The target is a copper chaperone from Bacteroidota.

Target sequence: MDALPQKTVLIFKTNIKHHDDVSVVTPLLNQTHGIHQWNVATDDVDKVLRIETFQLQADEIINLINSAGYHCEEFLY

Starting minibinder sequence: MSEEKLRRMAELILRAYARMTPPERRVFRRKFRRLVRKGLSPEEIVEEMLRFLARFQGEPEEYERVLREQ

Computed backbone of the complex, before any changes:
Amino acid sequence: MDALPQKTVLIFKTNIKHHDDVSVVTPLLNQTHGIHQWNVATDDVDKVLRIETFQLQADEIINLINSAGYHCEEFLY
Amino acid sequence: MSEEKLRRMAELILRAYARMTPPERRVFRRKFRRLVRKGLSPEEIVEEMLRFLARFQGEPEEYERVLREQ
């Protein structure tokens, strides 16, 4: 029973590394309904993208980031 | 750095870790292991981990404030 929606955290490896890359993905992520909060650690070796969401699936985020021209794969390890 | 600042940074890191999901903890541990392999001192590791958390978790105000203290 889901009386209250459960916030989930999705983690991805990306190649979003420069300020300009962040500028490209920022409006895409900010406009996406269902993303509660997002962060990208561009100084990390895997450039991890962290998404807080109630409803979105990993594939939806992967497709969005890929459409902007960036690599994105789910970090499950 | 002062013992008080180090204690506050460590406390912030421990609280953050306690709230992490399993995938987040794996990223955290990967980062920690890499810093250890680089030969950083414990104080340097705590500081770098807090810098990482500020970017990774989006709680920059408190983390950045503590990092800026003398």
């Amino acid at each position: 029973m889901d009386a209250l929606p459960q916030k989930t955290v999705l983690i991805f490896k990306t190649n979003i590394k420069h300020h300009d890359d962040v500028s490209v993905v920022t409006p895409l992520l900010n406009q996406t309904h269902g993303i509660h909060q997002w962060n990208v650690a561009t100084d990390d070796v895997d450039k991890v993208l962290r998404i807080e969401t109630f409803q979105l699936q990993a594939d939806e985020i992967i497709n969005l980031i890929n459409s902007a021209g960036y690599h994105c794969e789910e970090f499950l390890y | 750095m002062s013992e008080e600042k180090l204690r506050r940074m460590a406390e912030l890191i421990l609280r953050a870790y306690a709230r992490m999901t399993p995938p987040e903890r794996r990223v955290f541990r990967r980062k920690f292991r890499r810093l250890v392999r680089k030969g950083l001192s414990p104080e340097e590791i705590v500081e770098e981990m807090l810098r990482f958390l500020a970017r990774f978790q989006g709680e920059p105000e408190e983390y950045e404030r503590v990092l800026r203290e003398q």

Every verdict on binding here is a prediction from a modelled interface, with structures and outcomes computed rather than measured.

Round 1. Q57, in the binder's third helix, makes a backbone hydrogen bond to target Q37. What does Q57M do?

Result: The modelled interface improves, and the edit is kept. M57 rests against target R50, while the bond to Q37 disappears and binder E24 loses contact with target I11. Methionine's flexible, nonpolar side chain probably suits the hydrocarbon stretch of the arginine.

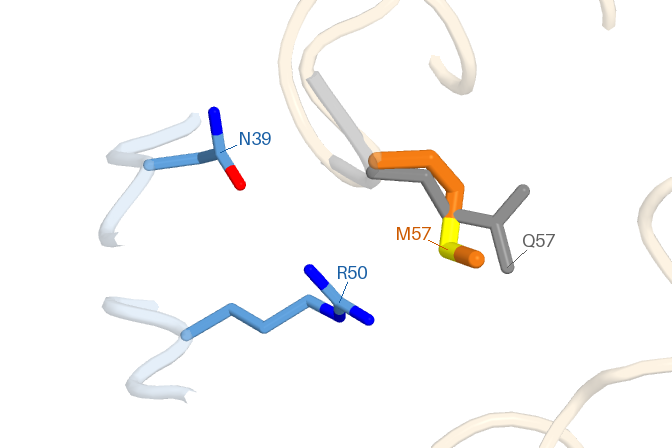
Q57M beside target N39 and R50, with the old side chain gray, the new one orange and target residues blue. Each close-up shows one of several predicted models, with close polar atoms joined by dashes; a bond that most other predictions lack is treated as absent in the text.

Round 2. In the binder's second helix, R26 touches target Y77 and R30 forms salt bridges with target D44 and D46. In the third, F52 lies against target A41, D44 and V48. How does R26H/R30P/F52L fare?

Result: The design is far less likely to bind, by the model, and is dropped. No reliable bound arrangement emerges. Proline may disrupt the helix and leucine may underfill the phenylalanine's space, but their effects cannot be separated.

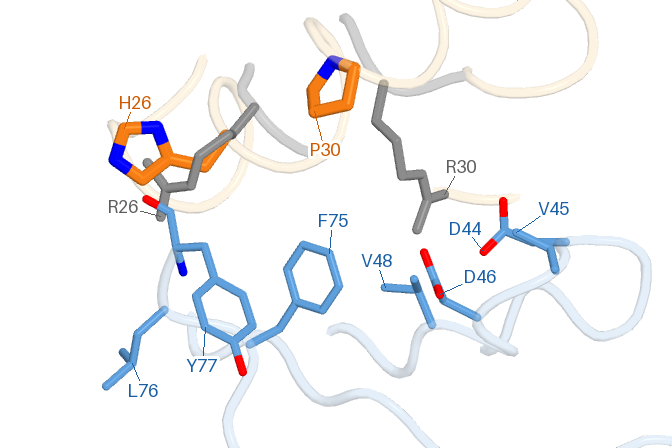
R26H and R30P with target D44, D46, F75 and Y77.

Round 3. Binder E24, in the second helix, touches target V9 and forms a salt bridge with target R50. Binder R26 meets target Y77, and binder F52 covers target A41, D44 and V48. What follows from E24V/R26I/F52L?

Result: The modelled interface deteriorates sharply, so the edits are discarded. V24 reaches target I11 and I26 meets target F75 and Y77, but the salt bridge is gone and L52 finds no lasting partner. Binder T21 and F56 also lose target V9 and I11, respectively. The new nonpolar contacts apparently cannot cover these losses.

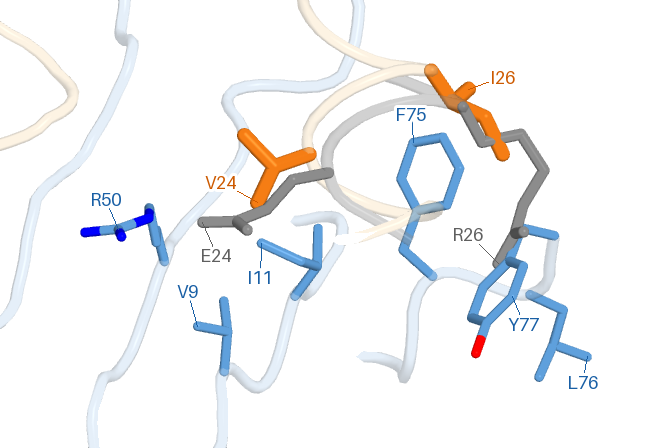
E24V and R26I near target V9, I11, R50, F75 and Y77.

Round 4. Binder R30 pairs with target D44 and D46. On the binder's third helix, R55 touches target A41 and pairs with D43, while F56 sits against target I11, V48 and R50. Does R30I/R55L/F56E help or hurt?

Result: By the model, binding becomes much less likely, and the variant is set aside. It has no dependable placement on the target. Removing salt bridges while putting a charge into a largely nonpolar site is a plausible cause, though no single edit can be blamed.

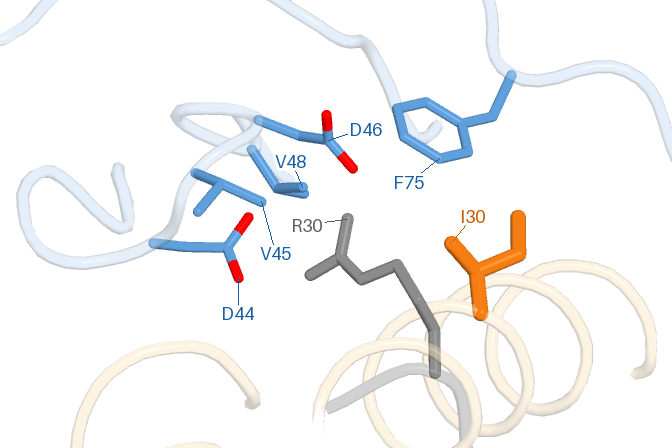
R30I alongside target D44, V45, D46, V48 and F75.

Round 5. T21, in the loop before the binder's second helix, touches V9 on a target strand. What is the effect of T21L?

Result: This variant is more likely to bind, by the model, and becomes the best design so far, carrying T21L/Q57M. L21 still touches V9, and binder K31 gains a salt bridge with target D44. The larger, more hydrophobic leucine probably covers the valine better than threonine does.

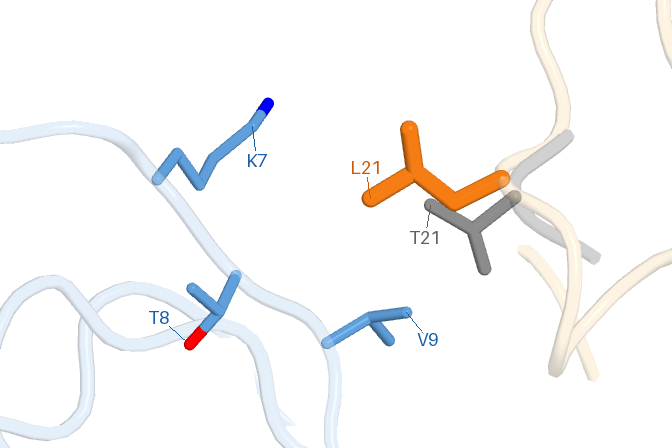
T21L next to target K7, T8 and V9.

Round 6. Binder R30 now touches target F75 as well as pairing with D44 and D46, and binder M57 leans on target R50. What happens with R30F/M57A?

Result: The modelled interface deteriorates, and neither edit stays. F30 meets target F75 and Y77, but A57 has no persistent contact. Binder K31 and R55 gain polar links to target D46 and N39, while binder V27, R34 and F52 lose target V48, V45 and A41, respectively. The cost could come from shortening the methionine, from a bulky ring shifting the second helix, or both.

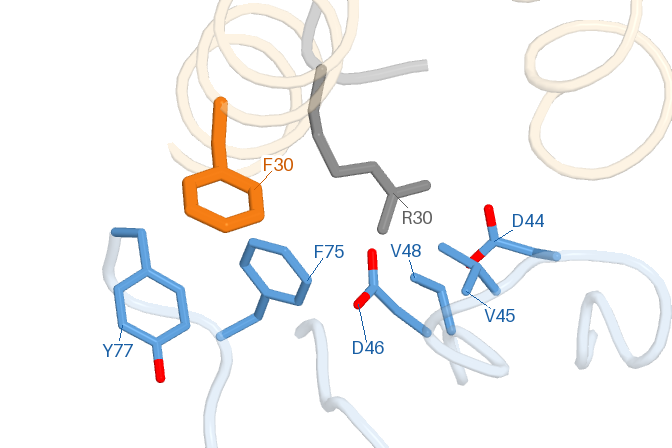
R30F among target D44, D46, F75 and Y77.

Round 7. In the binder's second helix, P23 only grazes target V9 and I11, and K31 forms a salt bridge with target D44. How does P23A/K31W compare with the best design so far?

Result: It is much less likely to bind, by the model, and is not retained. A23 touches I11, and W31 lies against target D43 with no salt bridge. Binder G58 gains a backbone hydrogen bond to target Q37, but binder F52 and R55 lose target V48 and A41, respectively. Tryptophan may suit this acidic loop poorly, although replacing the proline could also matter.

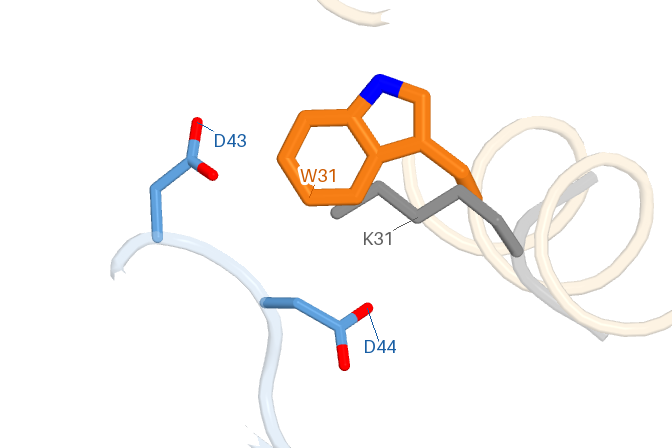
K31W beside target D43 and D44.

Round 8. Binder E24 touches target V9 and pairs with R50, while G58, in the loop after the binder's third helix, brushes target Q37 and N39. What does E24Y/G58D bring?

Result: The modelled interface deteriorates greatly, and both edits are dropped. The binder cannot be placed with confidence. Tyrosine cannot reproduce the salt bridge, and aspartate may restrict a loop that glycine leaves flexible, so either could contribute.

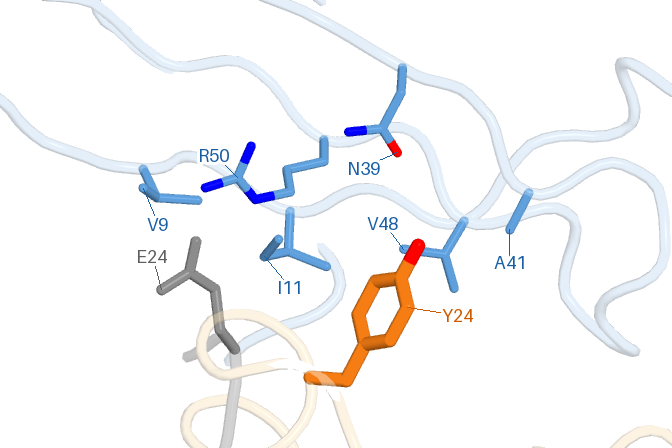
E24Y with target V9, I11, V48 and R50.

Round 9. Binder E24 still contacts target V9 and R50. What if E24D alone keeps the charge but shortens the side chain by one carbon?

Result: Binding is far less likely, by the model, so glutamate stays. No trustworthy complex is predicted. In this sequence, the shorter side chain may be unable to reach R50 without disturbing other contacts.

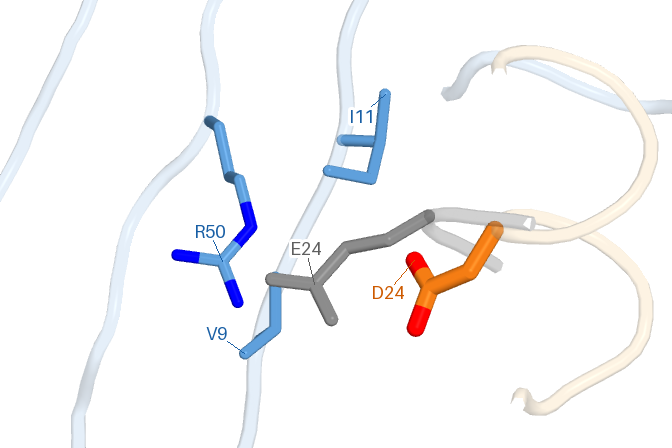
E24D near target V9, I11 and R50.

Round 10. Binder P23 makes only glancing contact with target V9 and I11. How does the design respond to P23H?

Result: Its modelled interface deteriorates, and proline is retained. H23 presses against both residues and hydrogen-bonds to the V9 backbone. Binder E24 also reaches I11, and binder M57 gains a backbone hydrogen bond to target Q37. These gains do not explain the outcome; perhaps proline helps shape the start of the helix.

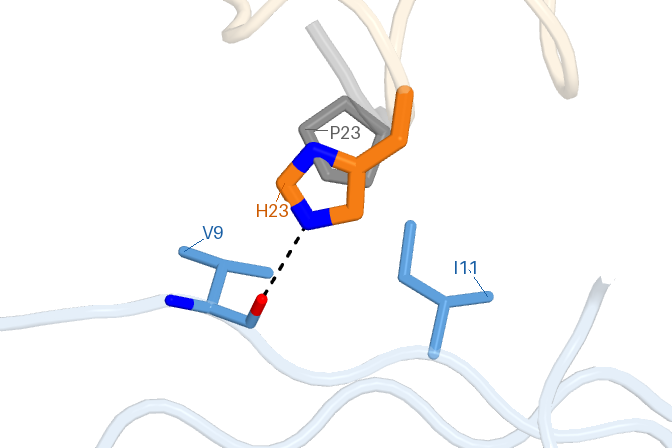
P23H beside target V9 and I11.

Round 11. R34, in the binder's second helix, touches target V45, and binder F52 rests on target A41, D44 and V48. What comes of R34Y/F52N?

Result: The model makes this variant much less likely to bind, and it is discarded. Its position on the target is uncertain. Small, polar asparagine is probably a poor substitute for the aromatic ring, but the tyrosine may share responsibility.

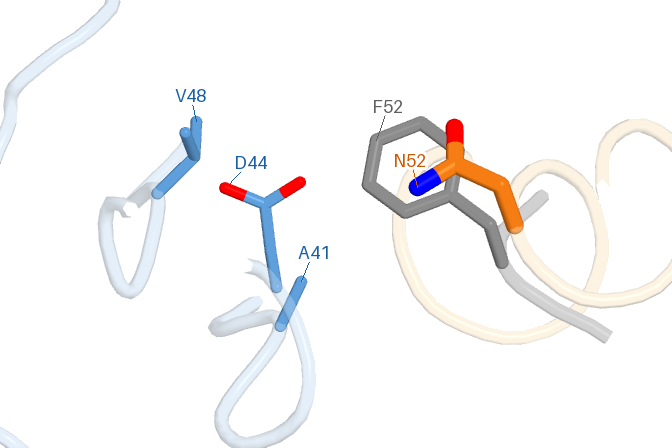
F52N with target A41, D44 and V48.

Round 12. A10, in the binder's first helix, has no regular contact with the target. Binder R55 touches target A41 and forms a salt bridge with D43. What does A10L/R55Q do?

Result: The modelled interface improves, and both edits join the best design so far. Q55 lies against A41 and D43, hydrogen-bonding to the backbone of target T42 and D43 and to the D43 side chain. Binder L21 gains target T8, while binder V27 loses target V48. Glutamine's amide seems well matched to this loop, although L10, still without a target partner, could help indirectly.

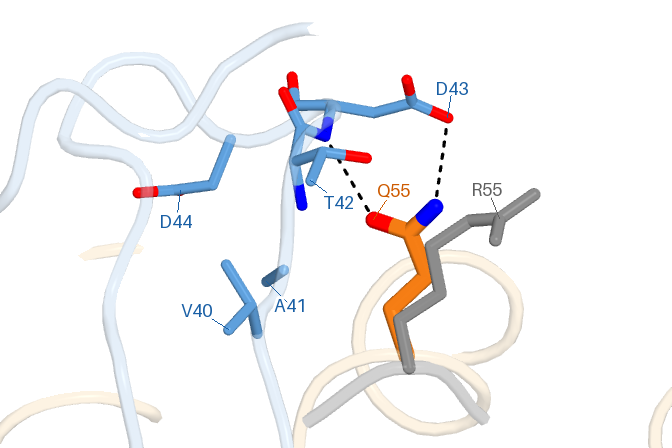
R55Q alongside target A41, T42, D43 and D44.

Round 13. Binder R30 pairs with target D46 and touches F75, binder Q55 hydrogen-bonds to target T42 and D43, and binder G58 skims target N39. How does R30E/Q55S/G58H fare?

Result: The modelled interface deteriorates severely, and the edits are dropped. E30 meets target F75 and Y77, and H58 hydrogen-bonds to target Q37, but S55 keeps only its contact with target A41. Among other shifts, binder R34 and F52 lose target V45 and A41, respectively. Serine is probably too short to replace glutamine, and glutamate may be repelled by the acidic loop.

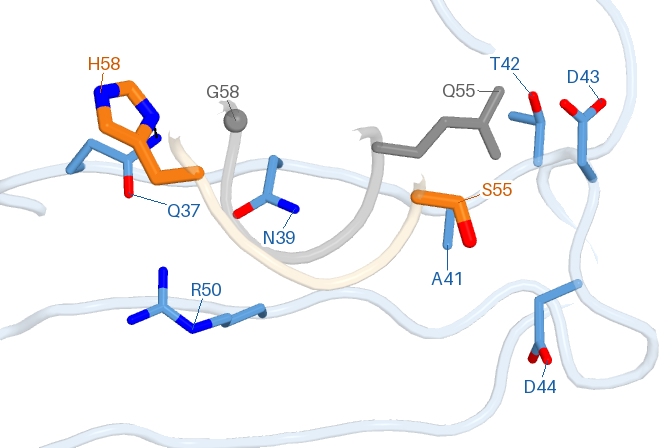
Q55S and G58H near target Q37, N39, A41, T42 and D43.

Round 14. Binder E24 touches target V9 and pairs with R50, but also sits near the like charge of target E52. Binder R30 contacts target D46 and F75, while P60, in the binder's fourth helix, has no lasting target contact. What happens with E24D/R30V/P60S?

Result: The design is more likely to bind, by the model, and all three edits are carried forward. D24 keeps V9 and the R50 salt bridge without the close approach to E52. V30 rests on target F75 and Y77, and S60 remains unengaged. Binder K31 gains a salt bridge with target D46, while binder R34 and F52 lose target V45 and V48, respectively.

E24D alone does badly in round 9, so its effect evidently depends on the surrounding sequence, which now also includes A10L/R55Q. Valine may let the helix settle where aspartate can reach R50, but no variant isolates that effect.

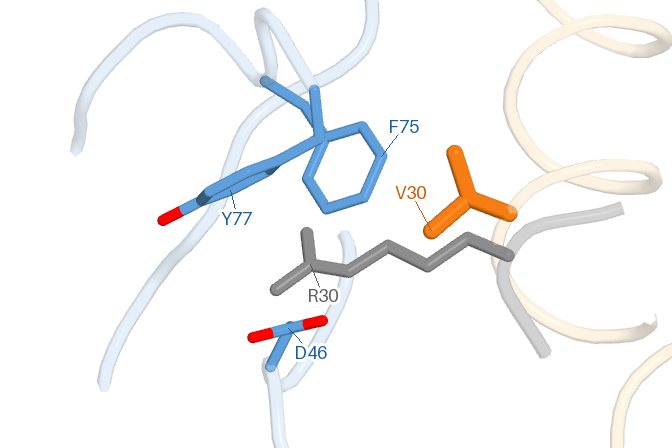
R30V beside target D46, F75 and Y77.

Round 15. Neither L6, in the binder's first helix, nor E59, in its loop after the third, consistently touches the target. What is the effect of L6V/E59L?

Result: The modelled interface is essentially unchanged, and the edits are not adopted. Neither new residue engages the target, which probably explains the indifference.

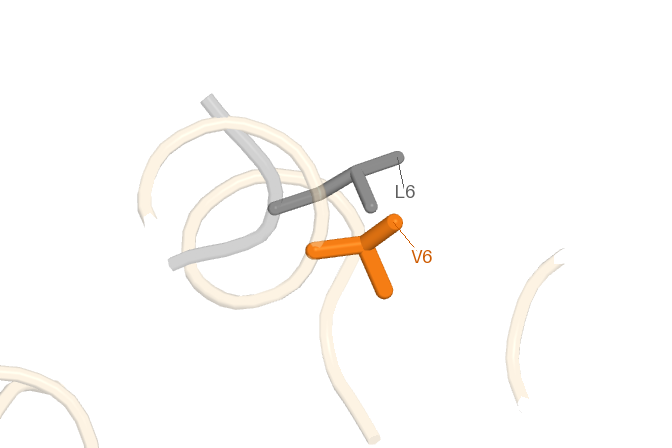
L6V on the binder, with no target residue near enough to draw.

Round 16. Binder D24 touches target V9 and pairs with R50, and binder F56 lies across target I11, V48 and R50. What follows from D24M/F56R?

Result: By the model, the variant is far less likely to bind, and it is rejected. No convincing bound structure emerges. Together the edits remove the acidic partner of R50 and put a positive charge beside it, probably adding repulsion to the loss of aromatic packing.

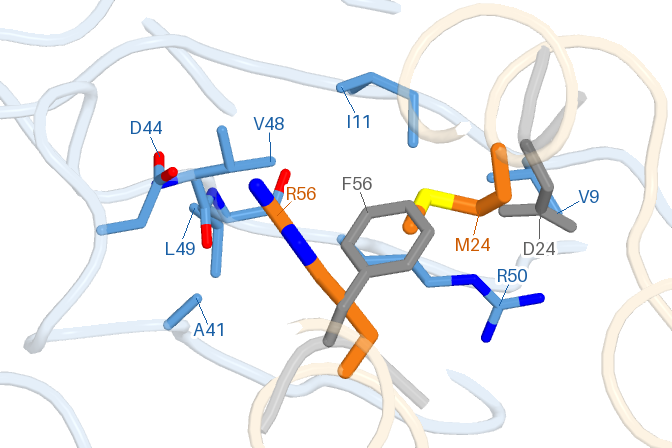
F56R and D24M, overlaid on the earlier design's pose, with target V9, I11, V48 and R50.

Round 17. Binder P22, I45 and E61, in the second, third and fourth helices respectively, have no stable target contacts. How does P22E/I45V/E61G compare?

Result: It is about as likely to bind, by the model, so the best design so far stands. The replacements also lack target partners and presumably leave the binding face intact.

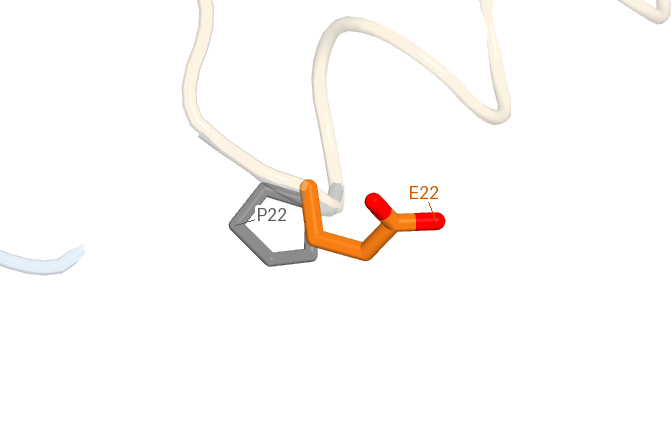
P22E on the binder, with no target residue within drawing range.

Round 18. In the binder's second helix, R25 and R29 make no sustained target contact, while R34 now forms a salt bridge with target D46. What does R25K/R29M/R34E do?

Result: The modelled interface holds roughly level, and the edits are not kept. K25 and M29 stay unengaged, E34 sits near the like charges of target D44 and D46, and binder V27 gains contact with target Y77. The contacts do not readily explain why the charge reversal is tolerated, though the added packing may offset it.

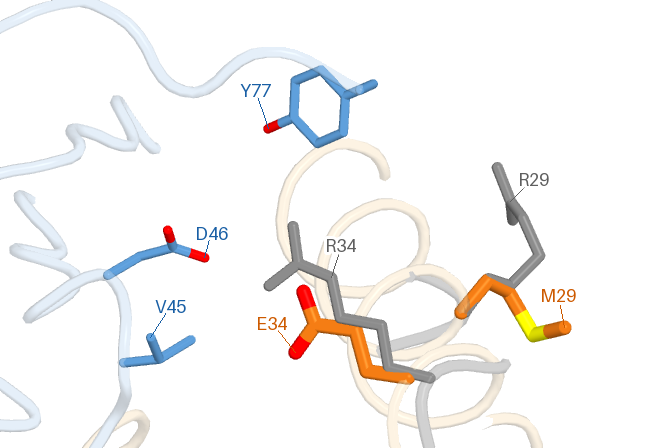
R34E and R29M with target V45, D46 and Y77.

The best design overall comes from round 14 and carries A10L/T21L/E24D/R30V/R55Q/Q57M/P60S. By the model, it is far more likely to bind than the starting design, and its interface is predicted with confidence.

Final sequence: MSEEKLRRMLELILRAYARMLPPDRRVFRVKFRRLVRKGLSPEEIVEEMLRFLAQFMGESEEYERVLREQ

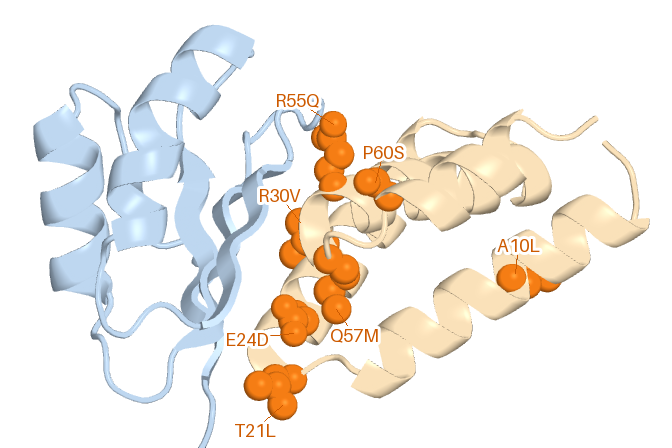
The final complex, with the target pale blue, the binder pale orange and side chains that differ from the start as orange spheres.

Against this target, the predictions favor nonpolar side chains over the strands: binder L21 on target T8 and V9, binder F56 on target I11, V48 and R50, and binder M57 along R50. Binder V27 and V30 supply compact partners for target F75, with V30 also reaching Y77. Phenylalanine appears preferred at binder positions 52 and 56, since every variant replacing either does much worse, though always alongside other edits.

Around that packing, the predictions favor an acid at binder position 24 facing target R50, with the suitable length depending on the rest of the design. The target's acidic loop is matched by hydrogen bonds from binder Q55 and salt bridges from binder K31, whereas arginine at binder positions 30 and 34 seems dispensable.

The predictions favor keeping proline at binder position 23, even over a histidine that makes more contacts. On the less certain evidence of combined edits, they argue against proline or an acid at position 30, tryptophan at 31, a short side chain at 55 or 57, and either charge at 56.